User: The target is PTS N-acetylglucosamine transporter subunit IIBC from Holdemania.

Target sequence: MRKFLIATHGTLASGIQNALRIITGEIDRVMVIDAFAGPENPVNQIQIYFDQLNDQDEVIILTDLPGGSVNQMLIRYVKRPQTHLVSGVNLSLVLALILDPGEMDTCSLIRQAIPEARQQMLYINEKVEQMSAELNAFF

Starting nanobody, numbered sequentially: EVQLVESGGGLVQAGGSLRLSCAASGSTVKDSSVGWYRQAPGKQRVVVASITIDNYIDYSNSVKGRFTISRDNAKNTVYLQMNSLKPEDTAVYYCWLKGSFRPAYWGQGTQVTVSS

The two are predicted to dock like this:
């Protein structure tokens, strides 16, 4: 099963999960770690998550900052089969990944999703005249 | 609705060439990620080649140097030039197109058969 772990400094991960629930209605494949948001040790939370996975589970790990402490805690898990680590998470990236019904292999999906997500970062003031139909068609 | 129509498949001798075409309607190739997968008999569908929405091109290791993916935005068409074909390239080839926040659309496939 393709599963998603969102791990961030603070409650960014939970915030993204909440937005996904509102937009898609289904988040049962999504787990979150709000690192440093409470007394829980993020290293232990990560270990528990991976210990409970089935051997056949495929995981996309989504972190906030490349090279940050959360990202560093998760790098070791890329050696696990079918485990992928992506930094720079935002709502658009998770949407681009989670809406695939399992028809693409995960590496190809990630390669398509990253540029898709980056293209959603727009200075809308400059786009208003050009984008009246196209920007609205995103929905 | 988005429709993808593949063409150019057929029977070819090993060492030969084929050019597959995928004509798109209902969406634009320019504004999409596009690519090709193939499915050999009794196997899962696997990646062949892709062009990302920001024009990065990728190939599976088994076809690098032999196959070339391209697109013609004016004709709204994706191509796969297949050279130096081998019997293991025998498969149904599927074109796909993916827009933002949508699953990929898939064509019906075109059979490629490479004989010894």
């Amino acid at each position: 099963m393709r599963k998603f772990l969102i791990a961030t400094h603070g409650t960014l991960a939970s915030g993204i999960q909440n937005a996904l629930r509102i937009i898609t209605g289904e988040i049962d494949r999504v787990m979150v770690i709000d690192a440093f948001a409470g007394p829980e040790n993020p290293v232990n939370q990560i270990q528990i998550y991976f210990d409970q996975l089935n051997d056949q589970d495929e995981v996309i790990i989504l972190t906030d900052l490349p090279g940050g402490s959360v990202n560093q805690m998760l790098i070791r898990y890329v050696k696990r089969p079918q485990t992928h680590l992506v930094s720079g998470v935002n709502l658009s990236l998770v949407l681009a990944l989670i809406l695939d019904p399992g028809e693409m292999d995960t590496c190809s999906l990630i390669r398509q999703a990253i540029p898709e997500a980056r293209q959603q970062m727009l200075y809308i003031n400059e786009k208003v005249e050009q984008m009246s139909a196209e920007l609205n068609a995103f929905f | 609705e988005v429709q993808l129509v593949e063409s150019g498949g057929g029977l070819v001798q090993a060492g030969g060439s084929l050019r597959l075409s995928c004509a798109a309607s209902g969406s634009t190739v320019k504004d999409s990620s596009v690519g090709w997968y193939r499915q050999a008999p009794g196997k899962q569908r696997v990646v062949v080649a892709s062009i990302t929405i920001d024009n990065y091109i990728d190939y599976s290791n088994s076809v690098k140097g032999r196959f070339t993916i391209s697109r013609d935005n004016a004709k709204n068409t994706v191509y796969l030039q297949m050279n130096s074909l081998k019997p293991e390239d025998t498969a149904v080839y599927y074109c796909w197109l993916k827009g933002s926040f949508r699953p990929a659309y898939w064509g019906q496939g075109t059979q490629v058969t490479v004989s010894s």

Expert: Every structure and effect on binding described here comes from computation, not experiment.

User: Explain what S33N+P103S does to the nanobody's binding.

Expert: It greatly impairs predicted binding. In the starting design, CDR1's S33 hydrogen-bonds to target Q112, and CDR3's P103 rests against target P101. The variant cannot be placed reliably, so neither replacement can be singled out. The start remains the reference, the best design so far.

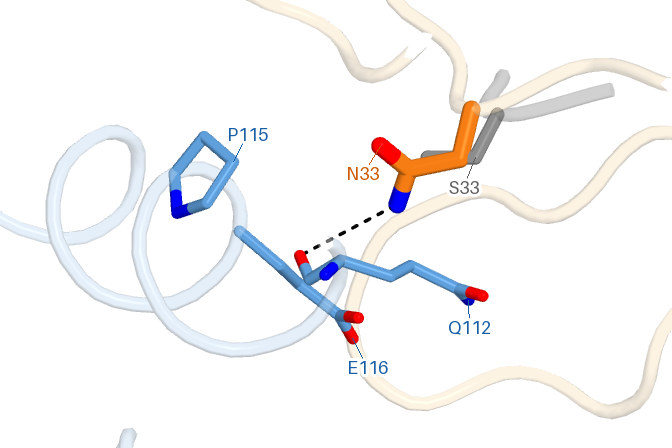
S33N near target Q112, P115 and E116, with the old side chain gray, the new one orange and target residues blue. Throughout, dashed lines are the polar contacts of just the one model drawn; some don't hold up in repeat predictions, and the text doesn't count them.

User: Estimate whether Y56P+S100T improves, impairs or maintains binding.

Expert: It likely impairs binding. CDR2's Y56 has no stable contact, while CDR3's S100 lies against target E116. Proline and branched threonine may both constrain their loops, but the new arrangement is too uncertain to tell. The reference stays.

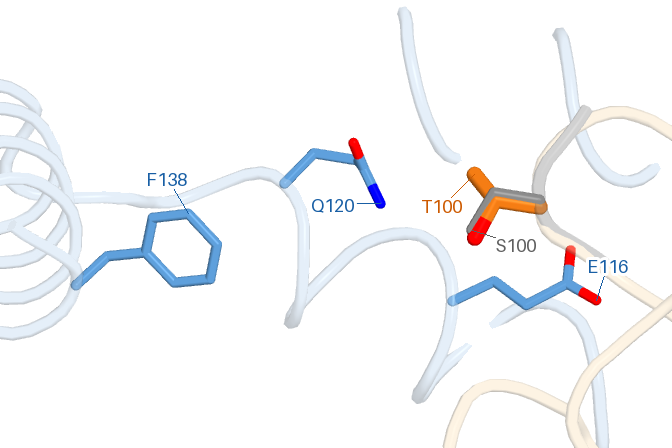
S100T near target E116, Q120 and F138.

User: Would T52Y+S100N disrupt binding to the target?

Expert: No, it enhances predicted binding and becomes the reference. In CDR2, T52 touches target P115, whereas the broad Y52 ring lies against target R111 and Q112. N100 hydrogen-bonds to target E116 through its backbone.

Binder I53 gains contact with target E116, and binder K98 touches target Q112 and hydrogen-bonds to the backbone of target A96. These gains apparently outweigh losing the hydrogen bonds from binder S33 and S50 to Q112, and binder D54's salt bridge with target R118. The credit belongs to the pair.

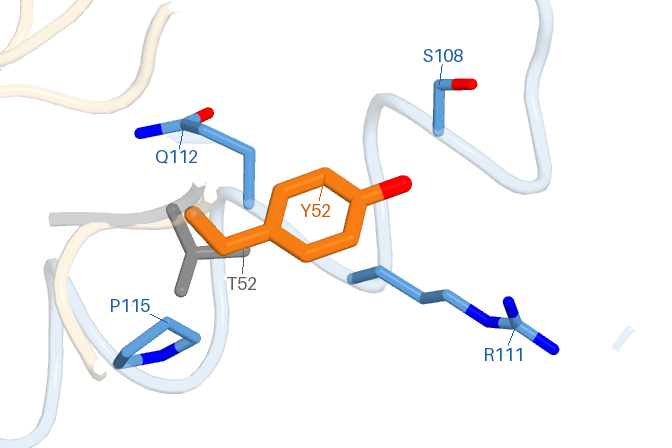
T52Y near target S108, R111, Q112 and P115.

User: Is Y52E+G99R likely to make the binder stickier?

Expert: No, it is likely far less sticky. The ring against target R111 and Q112 goes, and CDR3's G99, which only grazes target E116, becomes bulky. Both new charges look complementary to nearby target residues, yet no dependable binding arrangement emerges. Neither is kept.

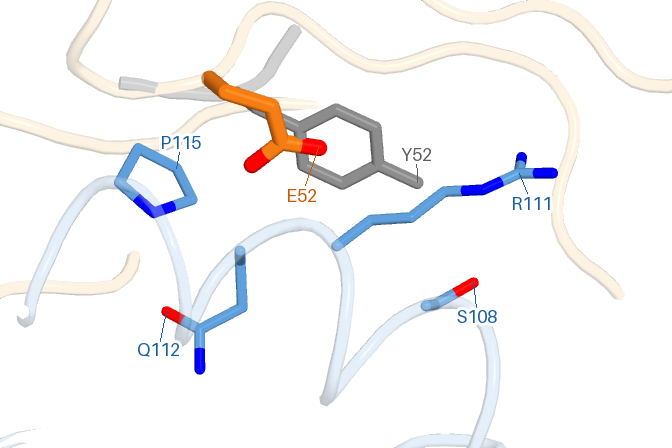
Y52E near target S108, R111, Q112 and P115.

User: Does I53T+N100R leave affinity intact?

Expert: No, predicted affinity drops. CDR2's I53 nestles against target P115, E116 and Q119, while T53 instead hydrogen-bonds to Q119. R100 gives up the backbone bond to E116 and reaches target Q120 with a hydrogen bond. The new polar contacts seem not to repay what is lost, and the reference stands.

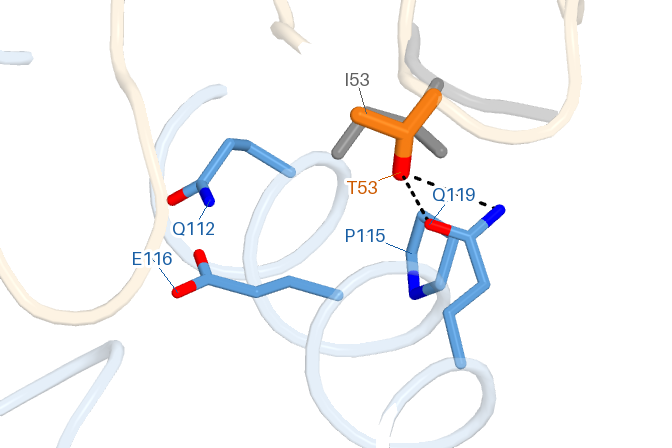
I53T near target Q112, P115, E116 and Q119.

User: Explain what F101L does to binding.

Expert: It enhances predicted binding. In CDR3, leucine keeps phenylalanine's contacts with target S92, A96, E116 and Q120, including the backbone hydrogen bond to E116. It loses target L95, and binder P103 leaves target P101. The contacts don't explain the gain, though a smaller hydrophobic group may fit more comfortably between these helices. L101 joins the reference.

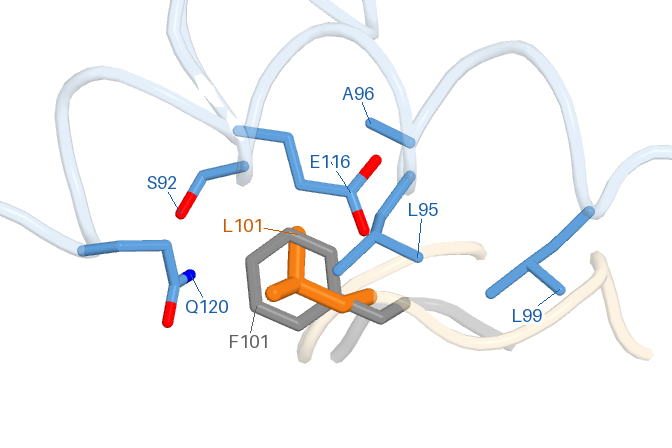
F101L near target S92, L95, A96, L99, E116 and Q120.

User: Estimate how Y52R affects binding.

Expert: It likely impairs binding. R52 touches target P115 instead of R111 and Q112. Binder S33, Y37 and I53 gain hydrogen bonds, but Y37 loses its bond to the backbone of target D105, and binder K98 loses contact with Q112. A neutral ring probably suits the surface beside positively charged R111 better, and Y52 stays.

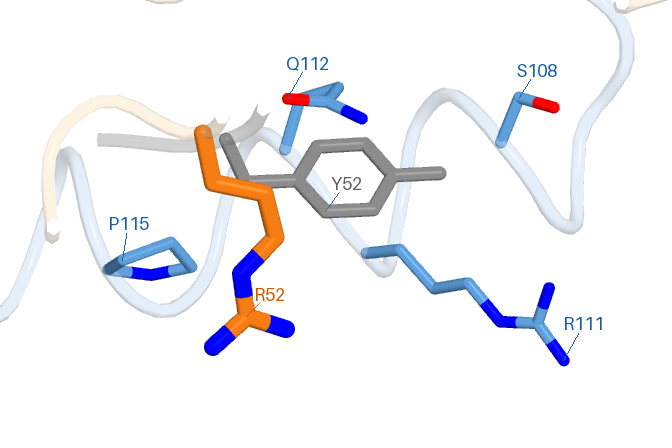
Y52R near target S108, R111, Q112 and P115.

User: Would N100V disrupt binding?

Expert: Yes, binding is severely disrupted in the prediction. V100 leans on target E116 and Q120 but lacks N100's backbone bond to E116. Despite some new contacts elsewhere, binder K98 and Y37 lose their bonds to the backbones of target A96 and D105, and binder L101 trades target S92 for L95. Valine's branching may shift the loop, so asparagine is retained.

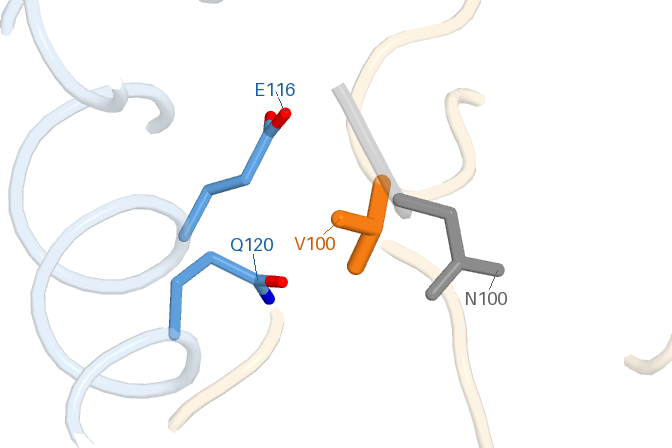
N100V near target E116 and Q120.

User: Is K98R+L101F likely to make the binder stickier?

Expert: No, it is likely less sticky. R98 reproduces lysine's contacts with target A96 and Q112 and its salt bridge with E116. F101 regains target L95, while binder I53 slips off target P115. Leucine has already outperformed phenylalanine here, so that reversal could account for the decline, leaving arginine's effect unclear. The reference is unchanged.

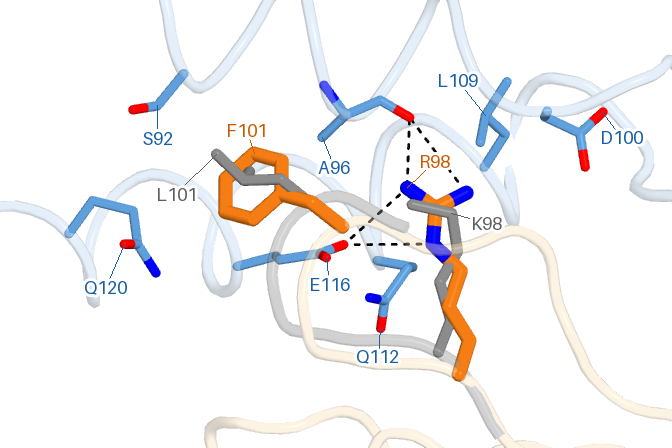
L101F+K98R near target S92, A96, D100, L109, Q112, E116 and Q120.

User: Does S33F+A104G leave affinity intact?

Expert: No, predicted affinity falls sharply. Binder S33 only brushes target Q112, and CDR3's A104 makes slight contact with target E103 and M104. A ring could crowd the first site and glycine could loosen the loop, but the modelled complex is too uncertain to show either. Both are discarded.

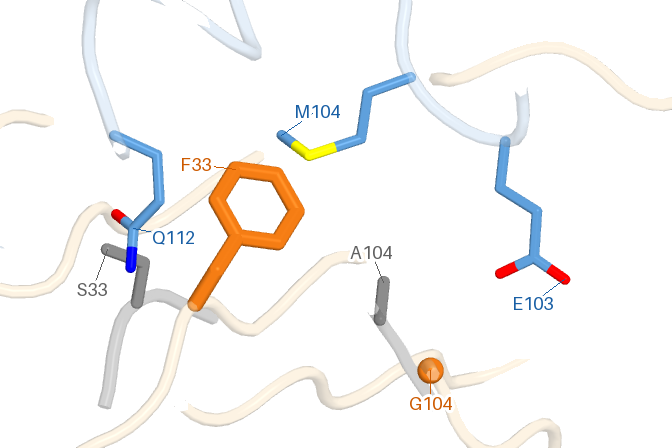
S33F+A104G near target E103, M104 and Q112.

User: Explain what G99F+L101G does to binding.

Expert: It strongly impairs predicted binding. Both new residues make backbone hydrogen bonds to target E116, but G101 has no side chain to fill leucine's place among target S92, A96, E116 and Q120. Binder K98 also loses its bond to A96, although binder Y37 gains target M104. The vacated space is a plausible cause, but F99 may contribute. The reference holds.

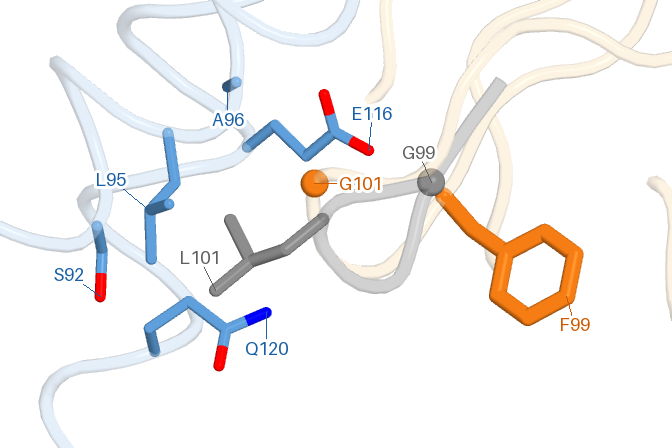
L101G+G99F near target S92, L95, A96, E116 and Q120.

User: Estimate the effect of D54R+Y56W.

Expert: It likely impairs binding badly. CDR2's D54 rests on target P115, and Y56 just skims target R111. The pair adds bulk and a positive charge near target R111 and R118, which may be unfavorable, though no trustworthy placement is available to show this. Neither is carried forward.

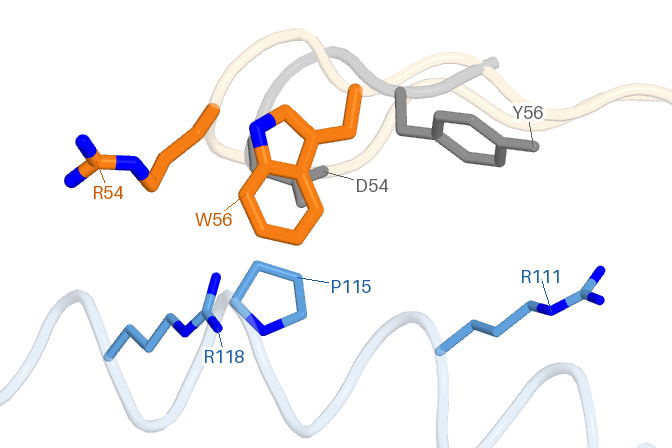
Y56W+D54R near target R111, P115 and R118.

User: Would S50N+Y56G disrupt binding?

Expert: No, it enhances predicted binding. CDR2's S50 has no persistent contact in the reference, whereas the longer N50 hydrogen-bonds to target S108. G56, like the tyrosine, hardly meets target R111. Binder Y37 gains contact with target M104, and binder W96 with target Q112. The new bond and the reduced bulk may each help, and both enter the reference.

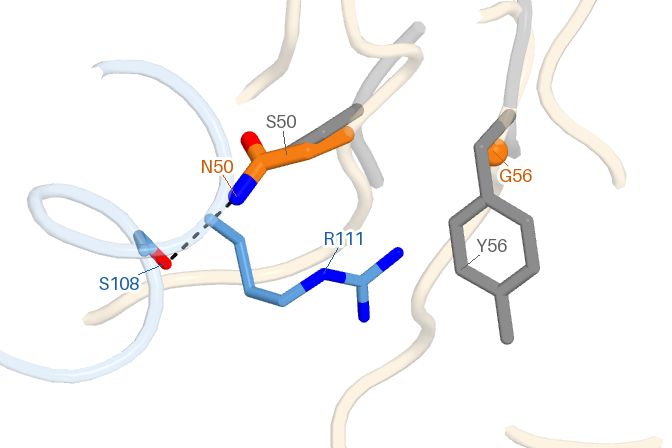
Y56G+S50N near target S108 and R111.

User: Is S33D+G99Y likely to make the binder stickier?

Expert: No, it is likely much less sticky. D33 presses more closely on target Q112 than serine does, but brings a negative charge near target E116, probably causing repulsion. Y99 makes no more contact with E116 than glycine. Binder W96 loses Q112, while binder L101 gains target L95. The two effects cannot be separated, and the reference stays.

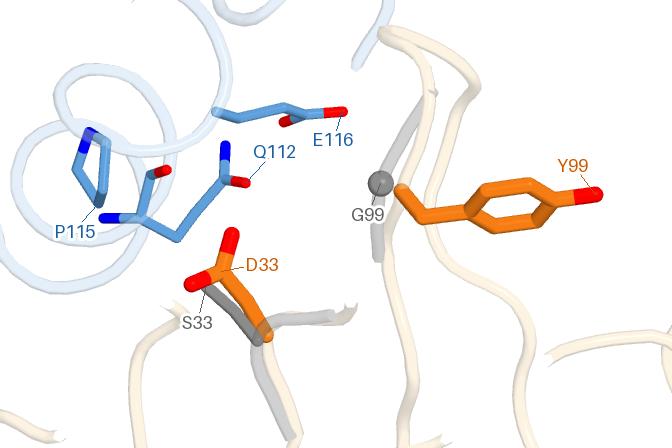
S33D+G99Y near target Q112, P115 and E116.

User: Does Y52V+K98R leave affinity intact?

Expert: No, predicted affinity drops steeply. The smaller V52 touches target Q112 and P115 but leaves R111. R98 keeps lysine's contacts and adds a hydrogen bond to Q112. Meanwhile, binder N50 loses its bond to target S108, and binder Y37 its bond to the backbone of target D105. Removing the ring may unseat this side of the interface, though arginine could share the blame. Neither is kept.

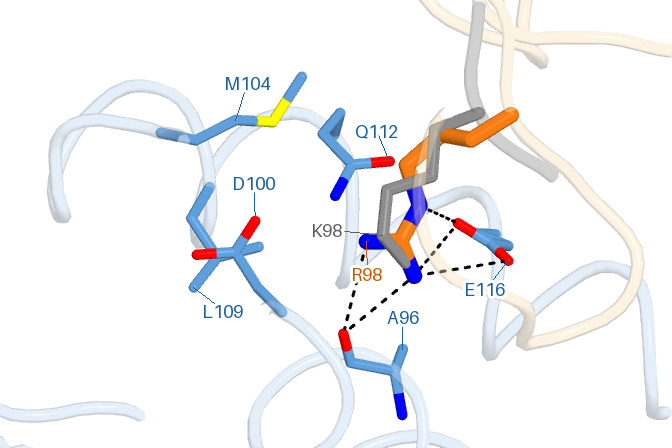
K98R near target A96, D100, M104, L109, Q112 and E116.

User: Which design comes out best, and what does this target want?

Expert: The best carries S50N+T52Y+Y56G+S100N+F101L. Its predicted binding is far better than the start's, and its interface is modelled with confidence.

Final sequence: EVQLVESGGGLVQAGGSLRLSCAASGSTVKDSSVGWYRQAPGKQRVVVANIYIDNGIDYSNSVKGRFTISRDNAKNTVYLQMNSLKPEDTAVYYCWLKGNLRPAYWGQGTQVTVSS

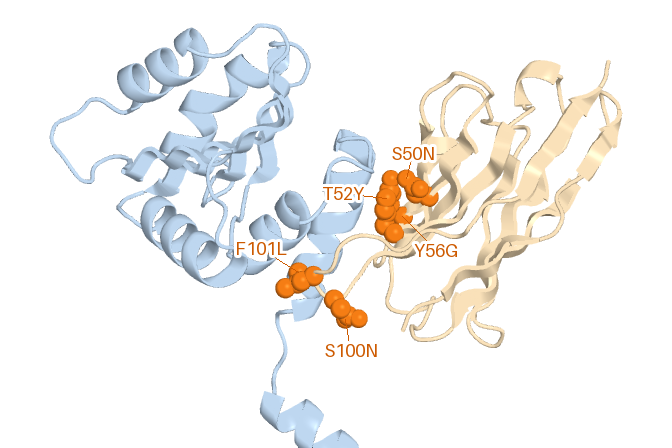
The final complex, with the target pale blue, the binder pale orange and side chains that differ from the start as orange spheres.

Along the target helix from S108 to Q120, the predictions favor an aromatic ring at binder position 52 against R111 and Q112, a hydrophobic side chain at 53 against P115, and an amide at 50 reaching S108. Binder D58 and K98 supply opposite charges for target R111 and E116. In CDR3, asparagine at 100 and the medium-sized hydrophobic leucine at 101 are favored, both bonding to E116 through their backbones.

The target's E103 to D105 loop is held by binder W96 and framework residues Y37, V47 and W106, none of which is varied here.

The predictions argue against valine at binder position 100, arginine at 52, and enlarging or removing the side chain at 101. More tentatively, since the evidence comes from pairs, they favor keeping 33, 56 and 99 small and avoiding negative charge beside target E116.